# Fitting a helical minibinder to a retropepsin-like protease

How do you cover a greasy patch of protein when charged side chains lie all around it? A binder has to shield the hydrophobic groups from water while leaving the charges either solvated or paired. That is the problem on our target, a retropepsin-like aspartic protease from Catalimonadaceae. Every structure and binding effect here is computed, not measured.

Target sequence: MKRFFALMLLSALCSAQMTFAQVSPIKIKKLNSKPIVEAKLNGKKAYFLLDTGSDITVLHDENAKHFDFKIKRMVSPQRVAGIHGNVNNMNRAYGLKLELGDLPIKIPFFTYDLSSVIQAIHSSTLLRISGIIGSDVMIKYGFIIDYKEELVHMESPTMATVAQADVDQTNYR

Starting minibinder, 77 residues: SPTEEEIRKEADESEIELEHYYNFFMRFGQYEIAADTARLLQRVRNNRLPSAGERQFIRDQMEKLFNLMVAVLAARQ

Here is the predicted structure of the unmutated complex.
């Protein structure tokens, strides 16, 4: 339902505006070698590390109860490629709504054991992150990280994608 | 039995997930897997009210792609 309404909203917004969607930038909460931003995860305050070195966005696996999301355990015939490491504990999560400011972030959610990273960041910042936002989100939502002004600018990909898709599709339909 | 609305919602969610896998495999140079993913993505885009069997087939394929993504990530550590 919410995705269906989001698609309908896209059509209406594309009809009403010729410019980029207005997405208010968010403030960098803490700049600890990498930016930390405040988000909402299922309506609750959460902190996320922005890490351009991470190709995927992940949530800390022990947060499922606190944020009221479900982890789907995959009984894989071994995640056999790895020798050892946190990747063997990666799972799919569902029942999640992630928001940065007013921007809903629509991706598949994965969980990972982030205990070491959380402890290291907490030691230096007193903040506990709930996850890492990686390149998947940053590319999809056109992130611009302004270290000088300590702001993160974002674009709604649905409005930009709809406008580009409309031009491509309407050329001959 | 799911409603038509629930079936469309699942198709929307599958599309988002398959797009993510496609982009992931392209970034890591797994071009045969990315091509397979693109075909699945087009299959979901072209049938927004899939049968129960089709929905189960797509779920099974997404589980395989998840496991392949995990394998790629593990190989890079």
């Amino acid at each position: 339902m919410k995705r269906f309404f989001a698609l309908m909203l896209l059509s209406a917004l594309c009809s009403a505006q010729m410019t980029f969607a207005q997405v208010s930038p968010i403030k960098i909460k803490k700049l600890n070698s990498k930016p930390i931003v405040e988000a909402k995860l299922n309506g609750k305050k959460a902190y996320f590390l922005l890490d351009t070195g991470s190709d995927i966005t992940v949530l800390h696996d022990e947060n499922a109860k606190h944020f009221d999301f479900k982890i789907k355990r995959m009984v894989s015939p071994q995640r056999v490629a790895g020798i050892h490491g946190n990747v063997n504990n990666m799972n799919r999560a569902y029942g999640l709504k992630l928001e940065l400011g007013d921007l809903p972030i629509k991706i598949p959610f994965f969980t990972y054991d982030l205990s070491s990273v959380i402890q290291a960041i907490h030691s230096s910042t007193l903040l506990r992150i709930s996850g890492i936002i990686g390149s998947d989100v940053m590319i999809k939502y056109g992130f611009i990280i302004d270290y000088k002004e300590e702001l993160v600018h974002m674009e709604s990909p649905t409005m930009a994608t709809v406008a580009q898709a409309d031009v491509d599709q309407t050329n001959y339909r | 039995s799911p409603t038509e609305e629930e079936i469309r919602k699942e198709a929307d969610e599958s599309e988002i997930e398959l797009e993510h896998y496609y982009n992931f495999f392209m970034r890591f140079g797994q071009y045969e897997i990315a091509a397979d993913t693109a075909r699945l993505l087009q299959r979901v885009r072209n049938n927004r009210l899939p049968s129960a069997g089709e929905r189960q087939f797509i779920r099974d394929q997404m589980e395989k792609l998840f496991n392949l993504m995990v394998a790629v990530l593990a190989a890079r550590q």

The target offers hydrophobic I56, M74, M90, I107, P108 and F110, mostly on loops, alongside charged D55, R92, K106 and D136. The binder meets them with helices 1 and 3. Each candidate is built from the best design so far and compared with it.

## Helix 3 and the early turns of helix 1

Q: Does F66→R make the binder stick better to the target?

A: No, predicted binding is worse. On helix 3, F66 nestles against the target's M74, M90, N91 and F110. With arginine, no reliable bound arrangement emerges, plausibly because a charge is costly to bury among methionines and an aromatic ring.

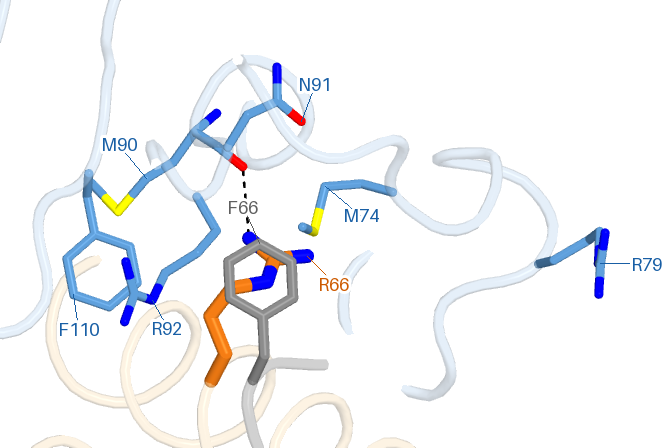
F66→R, with the old side chain gray, the new one orange, and target residues including M74, M90 and F110 blue. These views use one predicted model apiece and draw its polar contacts as dashes; the description keeps to bonds found in a majority of the models.

Q: True or false: E13→G with N67→T would cost some binding.

A: True, a loss is predicted, and the binder's placement becomes uncertain. E13 has no lasting target contact, and N67 only grazes the target's M74 and S76. Glycine and threonine both form helices poorly, which may matter, but their effects cannot be separated.

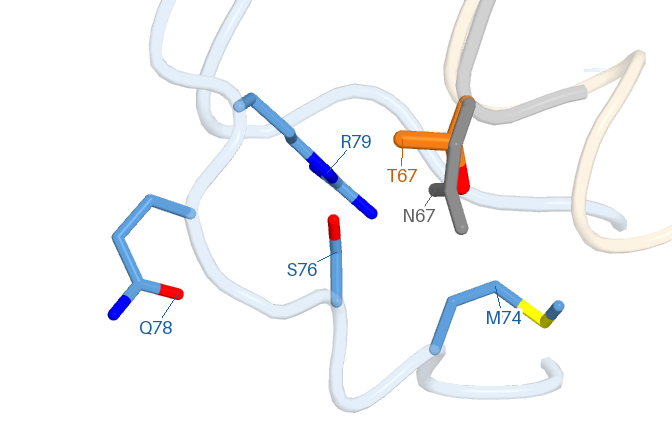
N67→T, overlaid on the earlier pose, beside target M74, S76, Q78 and R79.

Q: Might the D12→N variant bind more poorly?

A: No, binding is expected to be similar. The pose shifts, but neither side chain steadily engages the target, so this charge on helix 1 seems dispensable. The mutation is not kept.

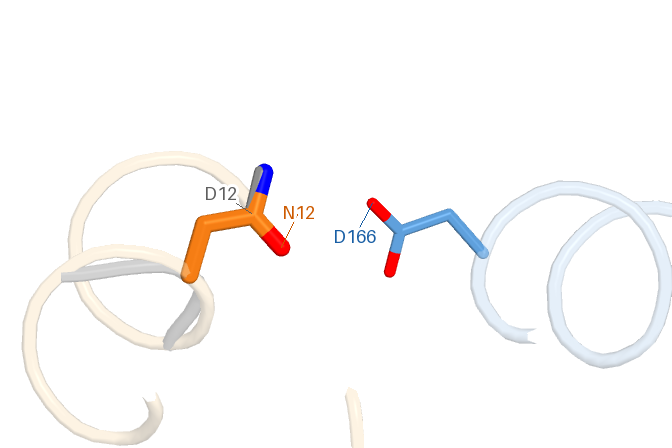
D12→N near target D166, with the old binder overlaid on the new pose.

Q: Does E13→N with L73→Q damage the interface?

A: Yes, modelled binding suffers, and no dependable pose remains. The binder's L73 rests on target I56 and M90, while E13 has no regular partner. A polar amide on that greasy surface is the likelier culprit, though neither mutation is tested alone.

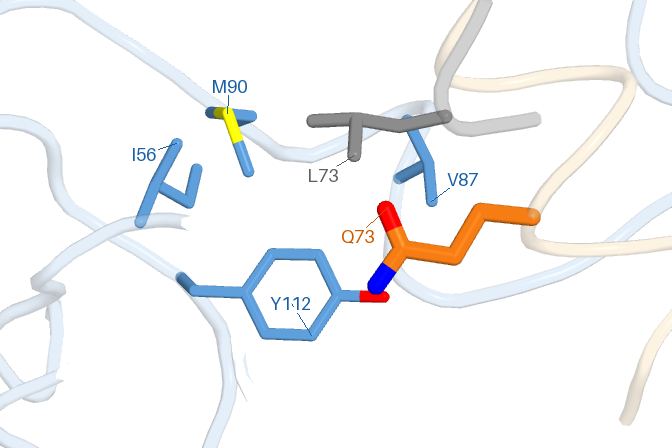
L73→Q, overlaid on the earlier pose, with target I56, V87, M90 and Y112.

Q: If the binder acquires I16→V, which way does binding move?

A: Probably nowhere: the prediction stays about flat. I16 on helix 1 leans on the target's K106 and I107. In a shifted pose, the smaller valine retains I107, which is apparently enough. The starting design remains the best so far.

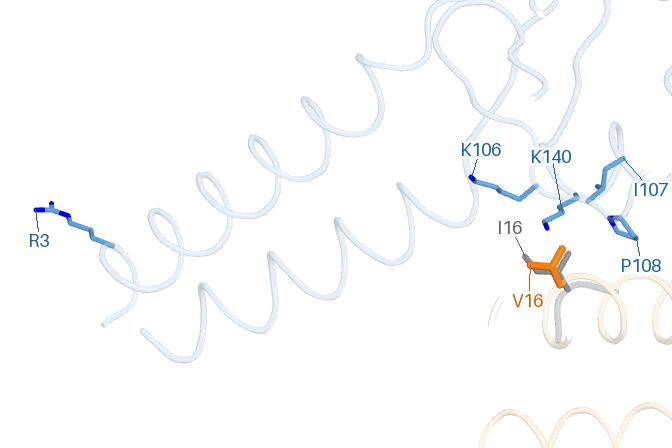
I16→V beside target K106, I107 and P108.

## Around the target's methionines and aspartates

Q: Does F28→H with V70→M make the binder stick better?

A: Yes, predicted binding improves greatly, and both mutations are carried forward. V70 only brushes the target's R79 and M90, whereas the longer, flexible methionine settles against V87 and M90. F28 lies against target D55, which histidine hardly reaches.

The binder also moves, giving up the hydrogen bond from its H20 to target D136 and the contact from its E63 to target M74. Better hydrophobic packing could outweigh those losses, as could removing a greasy ring from beside an aspartate. The credit belongs to the pair.

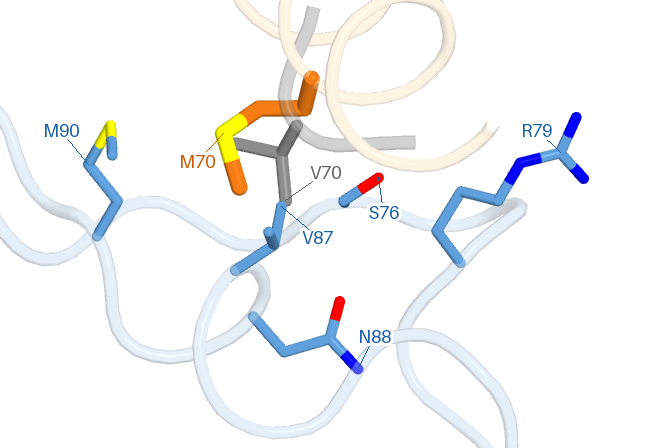
V70→M among target S76, R79, V87, N88 and M90.

Q: True or false: N67→F would cost some binding.

A: True, and the computed loss is large. N67 skims the target loop from V75 to Q78, while phenylalanine presses on M74, V75 and S76. The pose shifts, bringing binder H28 against target D55 and binder L73 against target I56. These added contacts do not explain the loss. N67 stays.

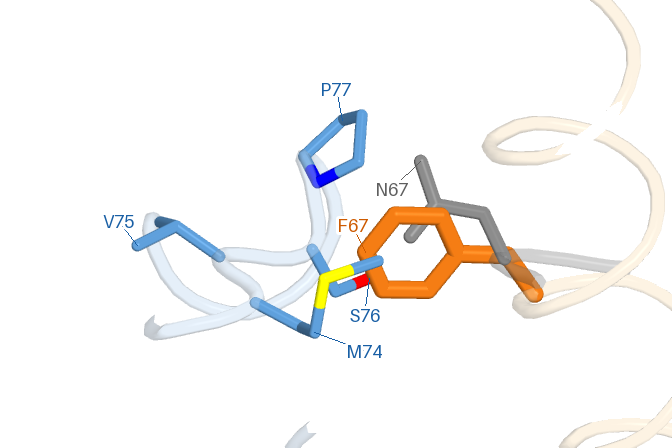
N67→F beside target M74, V75, S76 and P77.

Q: Might the H20→Y variant be expected to bind more poorly?

A: No, it is predicted to bind better, and Y20 joins the best design so far. H20 contacts the target's I56, P108, F110 and D136. Tyrosine trades I56 for I107 and restores a hydrogen bond to D136. It seems suited to this boundary, with a ring for the hydrophobic surface and a hydroxyl for the carboxylate.

As the pose adjusts, binder H28 settles on target D55, and binder L73 takes over from M69 against target I56.

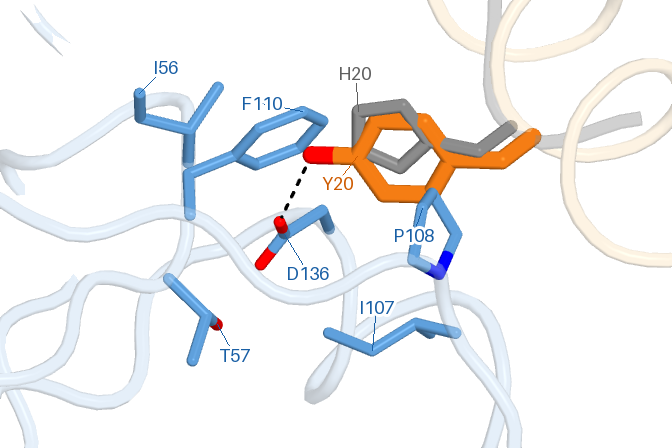
H20→Y with target I56, I107, P108, F110 and D136.

## The ends of helix 3

Q: Can you tell whether G53→A with A75→R damages the interface?

A: Binding likely holds, according to the prediction. Neither binder position makes a persistent target contact before or after, which may be why a methyl group and a new charge matter so little. Neither is kept.

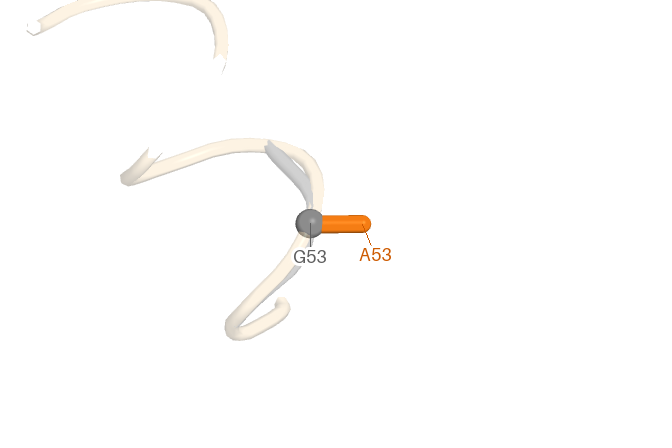
G53→A, with the old binder overlaid on the new pose and no target residue near enough to draw.

Q: Suppose the best design so far acquires L73→F. Where does binding go?

A: Downward, in the prediction. Leucine touches the target's D55 and I56. Phenylalanine keeps only I56, which binder M69 also regains. The flat, rigid ring may fit less well than a branched chain, so hydrophobicity alone seems insufficient.

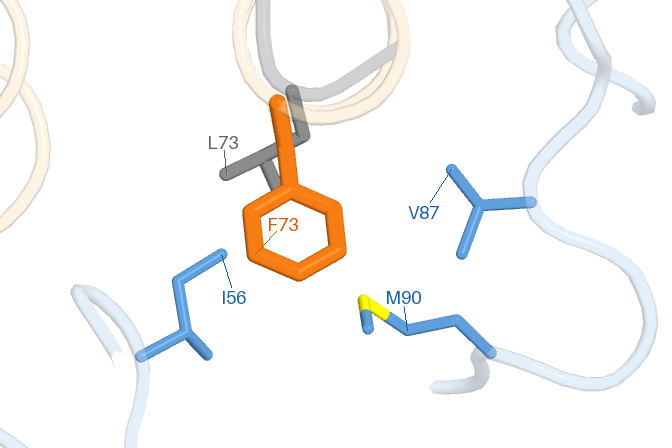
L73→F near target I56, V87 and M90, with the old binder overlaid on the new pose.

## Along helix 1 and across to helix 3

Q: Does R27→N help the binder stick?

A: No, computed binding gets worse. R27 lies against the target's D136, while asparagine, in a shifted pose, only grazes I139. Arginine's reach and positive charge probably suit the acidic neighbor, although the modelled contact is not a salt bridge.

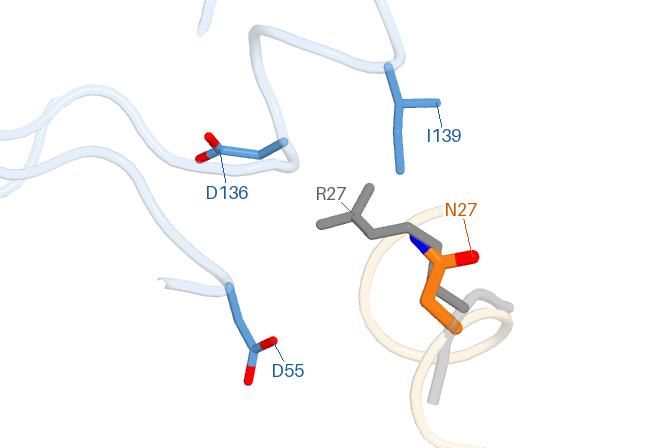
R27→N with target D55, D136 and I139.

Q: True or false: I16→F would cost the binder some of its grip.

A: True, predicted binding falls sharply. Phenylalanine keeps isoleucine's contacts with target K106 and I107 and adds P108, so lost contact is not the explanation. Since valine was tolerated earlier, this position may need a compact side chain.

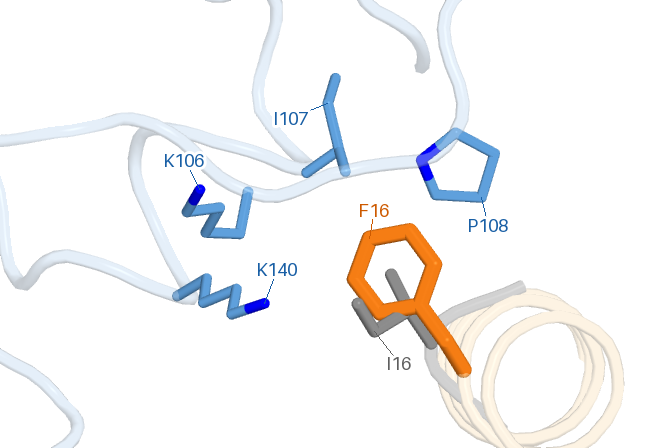
I16→F beside target K106, I107, P108 and K140.

Q: Might a candidate with E17→P and E63→Q bind more poorly?

A: Yes, far poorer binding is expected. Proline still touches target P108 but loses E17's salt bridge to R92, and it may distort helix 1. E63, by now back against target M74, gives way to a glutamine that hydrogen-bonds to the backbone of V75. Binder L73 also loses target D55. Proline is the natural suspect, but this pair cannot prove it.

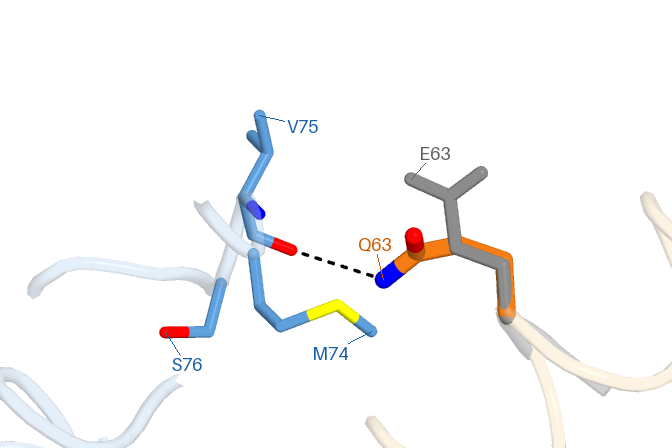
E63→Q beside target M74, V75 and S76.

Q: Does Y20→E with Q77→M harm the interface?

A: Yes, predicted binding suffers badly, and the binder can no longer be placed with confidence. Glutamate removes the ring covering target I107, P108 and F110, and would put a negative charge near D136 in place of a hydrogen-bond donor. The binder's terminal Q77 merely brushes target A81 and G82, so position 20 probably matters more, though it is not isolated here.

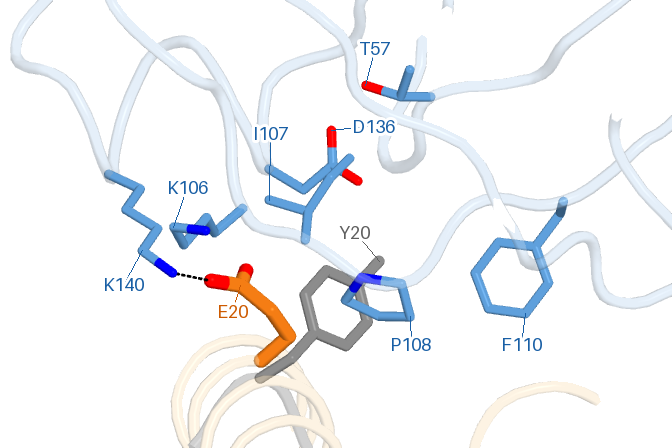
Y20→E among target residues including I107, P108, F110 and D136.

Q: If the best design so far, which now carries Y20, acquires N67→F, which way does binding move?

A: Upward, the prediction says, and F67 is kept. N67 makes glancing contact with target S76 and P77, while phenylalanine lies against M74, V75 and S76, just as when it fared badly. The two backgrounds differ only by H20→Y, and this time the pose holds. Perhaps tyrosine anchors helix 1 so that the new ring adds packing without displacing the binder.

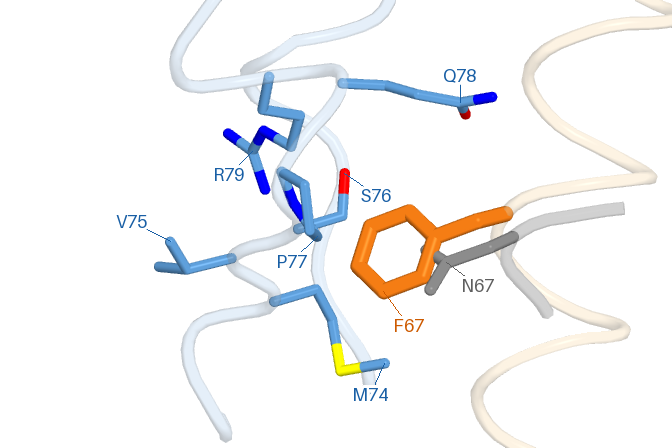
N67→F alongside the target loop from M74 to R79.

## The whole interface

The best design overall carries H20→Y, F28→H, N67→F and V70→M. It is predicted to bind far better than the start, with a confidently modelled interface.

Final sequence: SPTEEEIRKEADESEIELEYYYNFFMRHGQYEIAADTARLLQRVRNNRLPSAGERQFIRDQMEKLFFLMMAVLAARQ

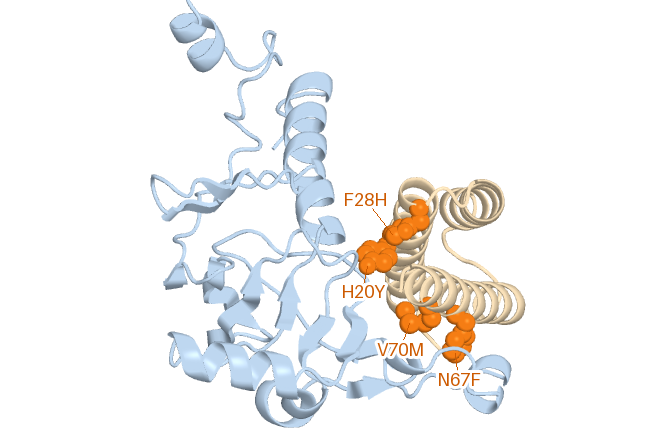
The final complex, with the target pale blue, the binder pale orange and the mutated side chains as orange spheres.

On helix 1, the predictions favor a compact aliphatic residue at 16 against target I107, glutamate at 17 paired with R92, and tyrosine at 20 to cover P108 and F110 while hydrogen-bonding to D136. Arginine at 27 also meets D136. Binder F24, never varied, covers target I56.

On helix 3, they favor phenylalanine at 66 against target M74, M90 and F110, leucine at 73 against I56, and, only with Y20 present, phenylalanine at 67 on the M74 loop. Binder M70 and H28, favored as a pair, meet target M90 and D55 respectively. Binder M69 adds packing on F110, and R76 forms a salt bridge with D55.

The predictions discourage arginine at 66, phenylalanine at 16 or 73, and asparagine at 27. Less directly, the paired mutations warn against an acid facing target D136, a polar residue at 73, and helix breakers in helix 1. They also favor judging each mutation in its own background, because extra contacts alone do not guarantee better computed binding.